Student: What are the two sequences?

Tutor: The target is a cysteine peptidase family C39 domain-containing protein from Rhizobium: MRFTHIAQSSPTGCGAACLAMIASRTLDEAASALFGGAKPQDQRTQWSHMRRGLEKLGIECRGRPKRVSSWDSIEGVALVAVSRVGENWHWVLFDAFDGLIYDPMKRSPTLQKRSRRKLVSFLSLRIAR

The starting binder is a nanobody: QVQLVESGGGSVQAGGSLRLSCAASGSTISDYFVAWFRQAPGKGREGVAVILDKTYYADAVKGRFTISQDNAKNTLYLQMNSLKPEDTAMYYCAAGVGPFPLSSIFSSSSWDYWGQGTQVTVSS

The predicted pose of the binder on its target:
């Protein structure tokens, strides 16, 4: 597997968990990259936080975030926003090379072909095969 | 970067109709979620209509305004019928990539790219 799976430590911690997996860092280091030091109680994030956090952790992106409706349109490794029940969205890490979703709400990666999540937008990462 | 340019604004009497257009360039409009916002004098910018998985409208315009998108023309539209003096505002098209909780889709801070606006004036 390309990444070591990291589960989120709080209901709002999916963004930090995704960054931690992408950059091979701790949840605390990822949260520091997102929020600039002191860990806020509410760790919900927008693309601006995620892009800034990726930059601080030295992760290169391919272009800008784009709307997406199908896993099949994503190539390589990507950070993906998906719909959640209620008003919240959720961050997952997707590896299209292996067809695996690293979902911070799960204990381990899951197969993309079994996902029923609605996609919102994605950002491709410069991570080699 | 996507650039957005609105057109079709103007003056109309109450009860009239206008159709606004927003031409996108520099990127394909289907790579974004899209919206119309408006700003009346002395007021904040407020969401009017949004296309996500379906269309959403502010309560003040439901049943009168229709948002639509023509990907072949790279253009977003707002059809405005039964116009009221309260609809007088500068109208802006916007584009973004979310995520959009429904509670924030009409908040201007949720959107990344903006046009310069087109004025709509509705007289009594």
């Amino acid at each position: 597997m390309r990444f070591t799976h990291i589960a989120q430590s709080s209901p709002t911690g999916c963004g930090a968990a995704c960054l931690a997996m992408i950059a091979s860092r701790t949840l605390d280091e990822a949260a520091s990259a997102l929020f600039g030091g002191a860990k806020p109680q509410d760790q919900r994030t927008q693309w601006s936080h995620m892009r800034r956090g990726l930059e601080k952790l030295g992760i290169e992106c391919r272009g800008r975030p784009k709307r997406v409706s199908s896993w099949d349109s994503i190539e390589g490794v990507a950070l993906v926003a998906v719909s959640r029940v209620g008003e919240n969205w959720h961050w997952v890490l997707f590896d299209a090379f292996d067809g695996l979703i690293y979902d911070p709400m799960k204990r381990s990666p899951t197969l993309q072909k079994r996902s029923r999540r609605k996609l919102v937008s994605f950002l491709s990462l410069r991570i080699a095969r | 970067q996507v650039q957005l340019v609105e057109s079709g604004g103007g003056s109309v009497q109450a009860g009239g109709s206008l159709r606004l257009s927003c031409a996108a360039s520099g990127s394909t409009i289907s790579d974004y979620f899209v919206a119309w916002f408006r700003q009346a004098p002395g007021k904040g910018r407020e969401g009017v209509a949004v296309i996500l998985d379906k269309t959403y409208y502010a309560d003040a315009v439901k049943g009168r305004f229709t948002i639509s998108q023509d990907n072949a023309k790279n253009t977003l539209y707002l059809q405005m019928n039964s116009l009221k003096p309260e609809d007088t505002a500068m109208y802006y098209c916007a584009a973004g990539v979310g995520p959009f909780p429904l509670s924030s889709i009409f908040s201007s801070s949720s959107w990344d790219y903006w046009g310069q606006g087109t004025q709509v004036t509705v007289s009594s």

Student: Where do they meet?

Tutor: Numbering each chain sequentially, with no antibody scheme, the site includes the target's helical W47, strand residues A81, W89, W91, V120 and S121, and loop residues R64 to R67 and E87. The binder's CDR1 lies along target K66 and R67, while its CDR3 reaches the tryptophans. All structures and binding changes here come from computer predictions, with no lab measurement.

Student: Does D53L make the binder less effective than the starting design?

Tutor: Yes, it is predicted to be much less effective. In CDR2, aspartate and leucine alike only graze target K118. Elsewhere, binder D31 stops packing on target K66, and binder L52 loses a backbone hydrogen bond to target R67. Leucine finds no new partner in this setting, though that hardly explains so large a drop.

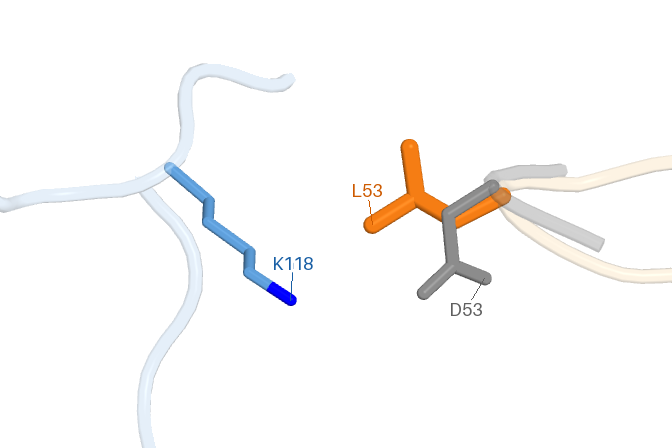
Binder substitution D53L beside target K118, with the old side chain gray, the new one orange and target residues blue. Throughout, dashed lines are the polar contacts of just the one model drawn; the text counts only contacts that most of the models share.

Student: If we introduce V97T + P101T, should we expect an improvement?

Tutor: No, expect a steep decline. In CDR3, V97 packs against target W47, P65 and K66 and makes a backbone hydrogen bond to target S121, while binder P101 rests on target W89. The variant cannot be placed reliably on the target. Putting hydroxyls into nonpolar contacts may be costly, but neither substitution can be blamed alone.

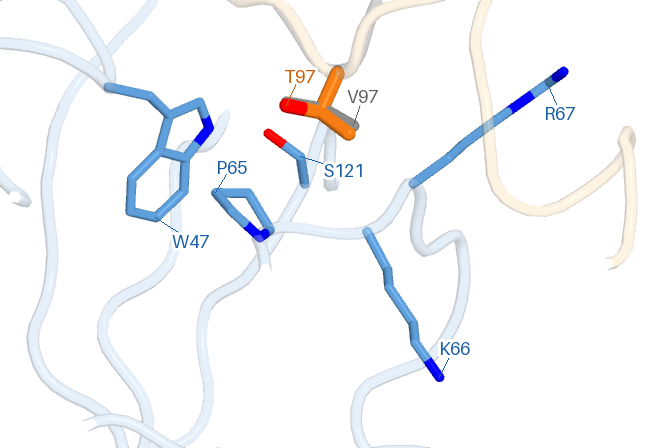
Binder substitution V97T with target W47, P65, K66, R67 and S121.

Student: Is the S103K variant an improvement over the best design so far?

Tutor: No, it is predicted to be on par, so we keep the starting design. This CDR3 serine brushes target E87. Lysine could in principle pair with that acid, but forms no lasting contact. Binder G98 also loses its backbone hydrogen bond to target W47, apparently at little cost.

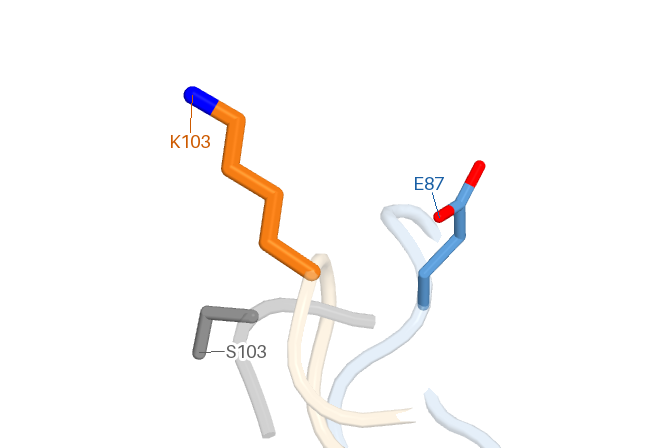
Binder substitution S103K near target E87.

Student: Which direction does binding move with F33V?

Tutor: Sharply downward, in the prediction. F33 in CDR1 packs against target R67 and V120, and with valine there is no dependable binding pose. A flat aromatic ring can lie along an arginine while touching a nonpolar neighbor, and valine is probably too short to do both.

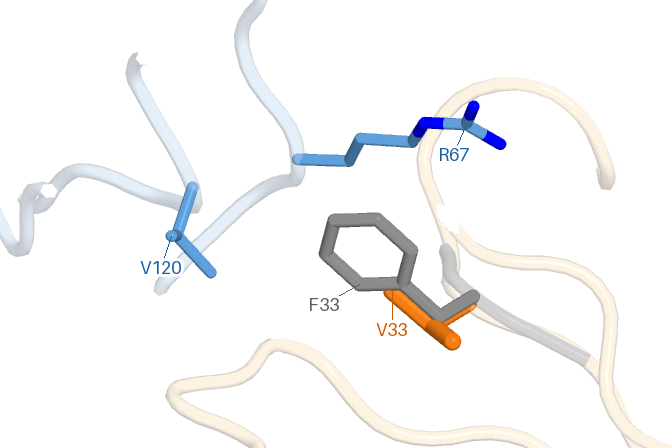
Binder substitution F33V, laid onto the earlier design's pose, with target R67 and V120.

Student: Is the G98L + P99V variant a stronger binder?

Tutor: No, it is predicted to be weaker. In CDR3, G98 makes a backbone hydrogen bond to target W47, and P99 packs on target W89 and W91. The new leucine packs against target Q46 and all those tryptophans, and binder F100 gains target V120, but the valine has no stable contact. The added packing may not make up for replacing glycine and proline, which both shape a loop.

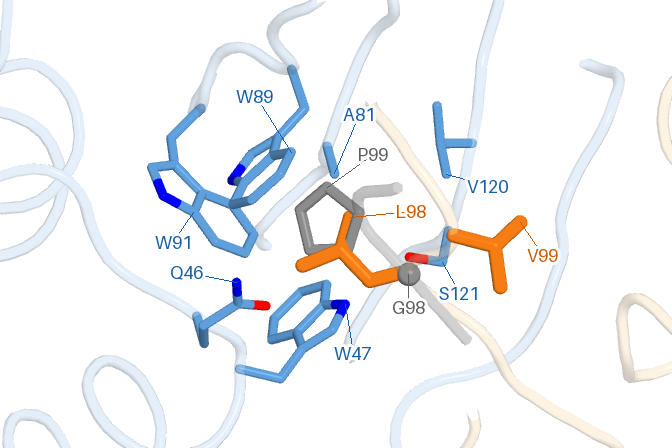
Binder substitutions G98L + P99V with target Q46, W47, W89, W91 and V120.

Student: Would S30F + D31S strengthen the binder's grip?

Tutor: No, the modelled grip is far weaker. CDR1 position 30 only skims target R67, as serine or phenylalanine. S31 keeps the backbone-to-backbone hydrogen bond with that arginine but loses the aspartate's packing on target K66, and binder L52 loses its bond to target R67. Removing an acid beside basic residues is a plausible cost, though the phenylalanine may contribute.

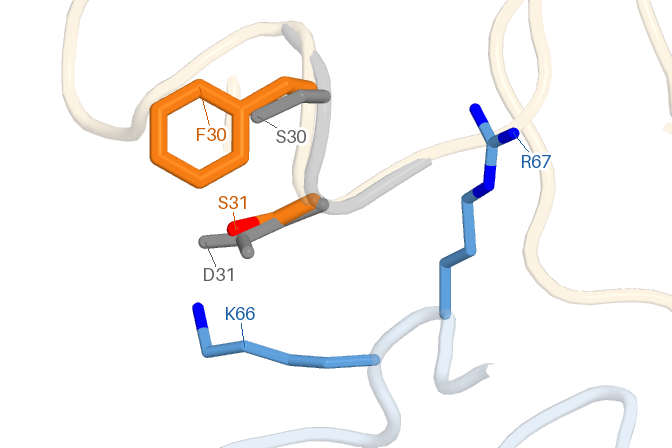
Binder substitutions S30F + D31S with target K66 and R67.

Student: Does V97E + P101R render the binder less effective?

Tutor: Yes, far less effective, by prediction. The glutamate forms salt bridges with target R51 and R64 and still packs on target P65, but gives up valine's contacts with target W47, K66 and S121. The arginine packs on target W89, as proline does, but brings its charge near target R44. Binder G98 loses its bond to target W47 too. Either substitution could be responsible, and new salt bridges evidently guarantee nothing.

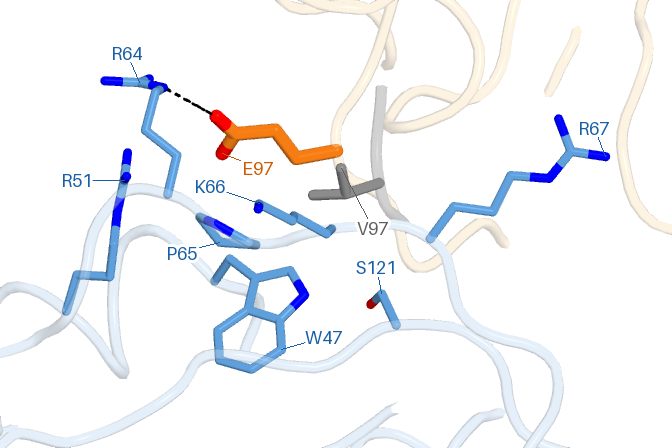
Binder substitution V97E with target W47, R51, R64, P65, K66 and S121.

Student: Should we expect the binder to improve with Y32F + P99A?

Tutor: No, expect a large decline, with no trustworthy pose. Y32 in CDR1 has a backbone hydrogen bond to target R67, and binder P99 sits against target W89 and W91. The variant removes both the tyrosine's hydroxyl and the proline's ring, so their effects cannot be separated.

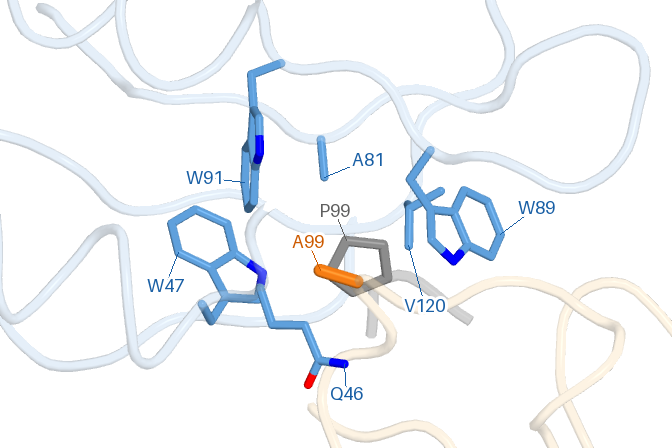
Binder substitution P99A with target W47, A81, W89 and W91.

Student: Is P99G an improvement over the best design so far?

Tutor: No, it is a big predicted step backward, again without a settled pose. This time position 99 changes alone. Proline probably both stiffens CDR3 and offers a ring to the target's tryptophans. Glycine does neither, and the same reasoning fits the variants with valine or alanine here.

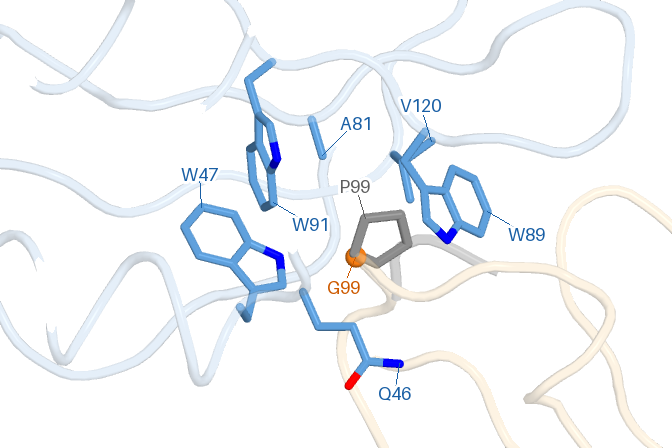
Binder substitution P99G with target W47, A81, W89 and W91.

Student: Which way does binding go with L52Y?

Tutor: Upward, in the prediction, making this the best design so far. In CDR2, leucine's backbone hydrogen bond to target R67 gives way to light tyrosine contact with target R67 and V120. Binder P99 gains packing on target A81 and loses it on target W91. The larger ring may seat the binder a little differently, but the contacts offer no clear explanation.

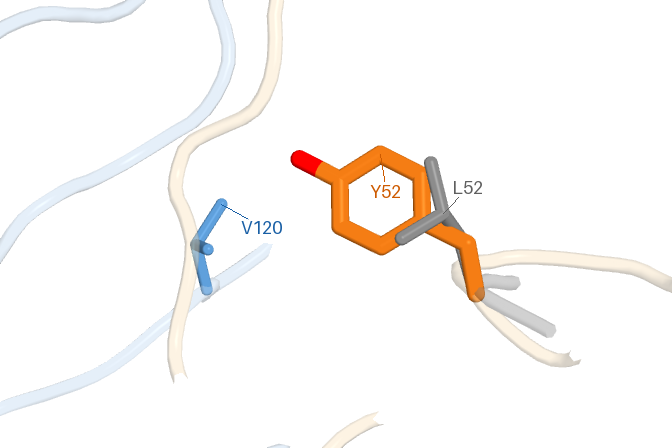
Binder substitution L52Y near target V120.

Student: With Y52 carried forward, does S30K + D31G give a stronger binder?

Tutor: No, a much weaker one is predicted. The lysine, like the serine, only grazes target R67. The glycine keeps the backbone hydrogen bond to that arginine but loses aspartate's packing on target K66, just as S31 does. That repeated loss suggests the aspartate matters, although position 30 changes both times. Here the pair also makes CDR1 more positive beside a positive patch.

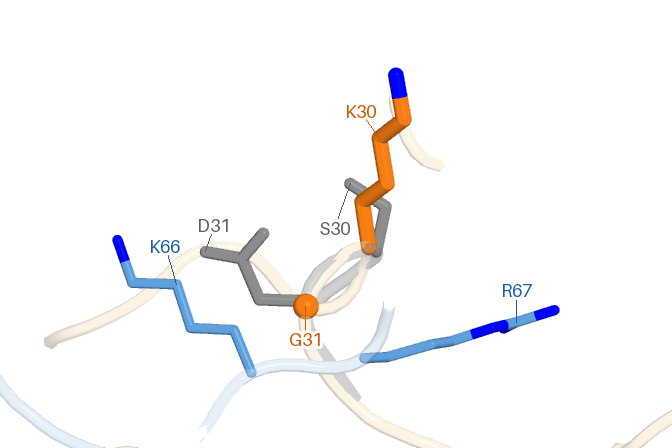
Binder substitutions S30K + D31G with target K66 and R67.

Student: Would F33L tighten the binder's hold?

Tutor: No, it is predicted to loosen it greatly. The phenylalanine's packing on target R67 and V120 gives way to an uncertain pose. Leucine is larger than valine and still does not suffice, which suggests the ring's shape matters beyond simply being nonpolar.

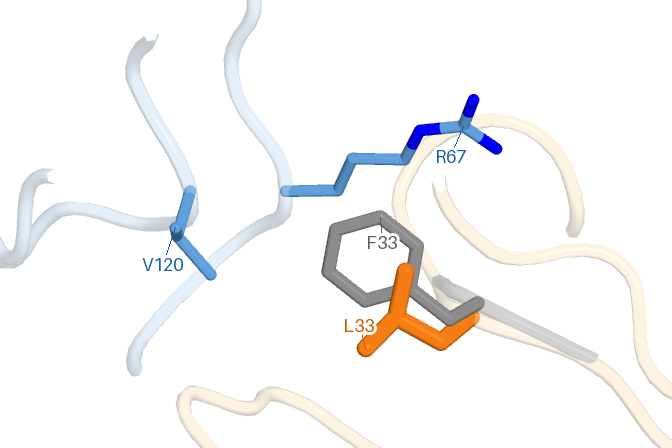
Binder substitution F33L, laid onto the earlier design's pose, with target R67 and V120.

Student: Does P101R on its own make the binder less effective?

Tutor: No, it is predicted to be more effective, and joins Y52 in the best design so far. Proline here packs on target E87 and W89, and arginine keeps both contacts despite the like charge of target R44 nearby. Its long, positive side chain may suit an aromatic ring next to an acid, though no salt bridge appears. This points to V97E as the likelier problem in the earlier pair, with the caveat that that variant lacks Y52.

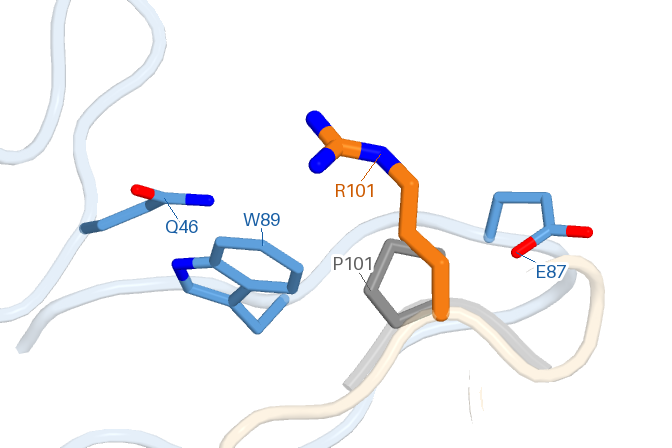
Binder substitution P101R with target Q46, E87 and W89.

Student: If we now introduce D53L + S108P, should we expect a gain?

Tutor: Yes, a gain is expected, and both substitutions are carried forward. Binder D53 has no persistent target contact, whereas L53 packs on target V120. Binder Y52 now packs there too, while binder P99 loses contact with that valine. Position 108 in CDR3 stays clear of the target with either residue.

Student: Yet D53L alone is predicted to hurt the starting design.

Tutor: There the leucine does not pack on target V120. Here it may form a nonpolar cluster with binder Y52, but binder R101 and P108 differ as well, and the proline could act through loop shape. Neither new substitution earns the credit alone.

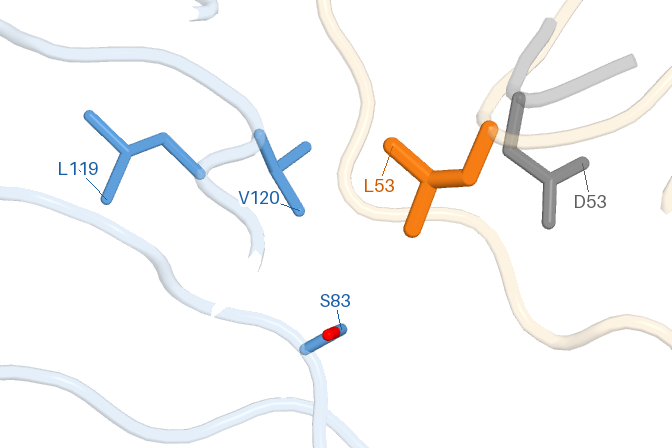
Binder substitution D53L with target S83, L119 and V120.

Student: Does L102Y improve on the best design so far?

Tutor: No, it is predicted to be about level, so leucine stays. That CDR3 leucine lightly touches target G86 and E87, while tyrosine packs on target E87 and makes a backbone hydrogen bond to it. The extra contact brings no evident benefit.

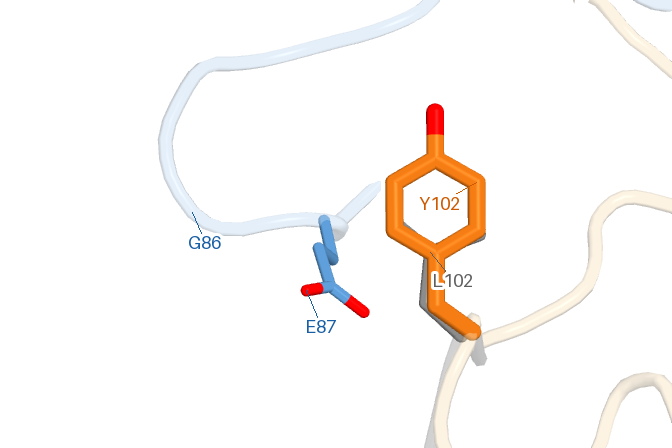
Binder substitution L102Y with target G86 and E87.

Student: In which direction does F33W + L102R move binding?

Tutor: Steeply downward, by prediction. The tryptophan keeps phenylalanine's packing on target R67 but loses target V120. The arginine replaces leucine's light touch with no steady contact. Binder G98 regains its bond to target W47, while binder S103 loses a hydrogen bond to target E87. A poor fit for the bulkier ring would agree with the other position 33 variants, but the arginine may share the blame.

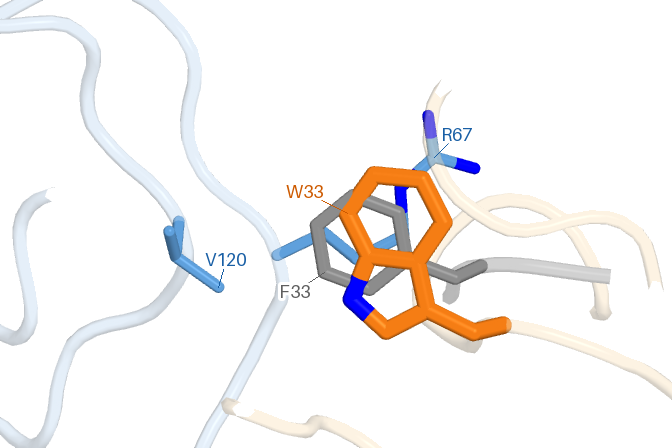
Binder substitution F33W with target R67 and V120.

Student: Which design comes out best overall?

Tutor: The one with L52Y + D53L + P101R + S108P, which has a confidently modelled interface and is predicted to bind far better than the start: QVQLVESGGGSVQAGGSLRLSCAASGSTISDYFVAWFRQAPGKGREGVAVIYLKTYYADAVKGRFTISQDNAKNTLYLQMNSLKPEDTAMYYCAAGVGPFRLSSIFSPSSWDYWGQGTQVTVSS

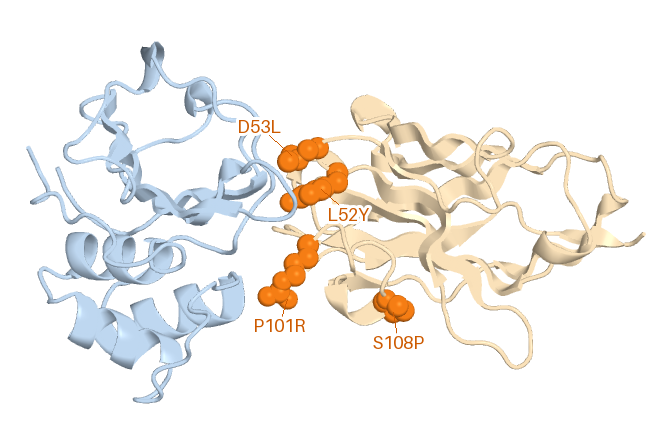
The whole final complex, with the target pale blue, the binder pale orange and side chains that differ from the start as orange spheres.

Student: So what does this target want from a binder?

Tutor: Along the target's K66 and R67, the predictions favor a CDR1 with backbone hydrogen bonds from D31 and Y32, and with F33 spanning target R67 and V120. They favor tyrosine at binder position 52 and, in the final combination, leucine at 53, both against target V120. In CDR3, they favor nonpolar V97 against target P65 and K66, P99 against target A81 and W89, and arginine at 101 on target W89. Binder S103 hydrogen-bonds to target E87, while position 102 tolerates leucine or tyrosine.

They argue against smaller aliphatic side chains at binder position 33 and against losing the proline at 99. Less firmly, since those substitutions come in pairs, they discourage tryptophan at 33, polar residues at 97 and removing the acid at 31. Extra contacts alone do not ensure a predicted gain, and a substitution disfavored in one design can belong to a better one once other positions change.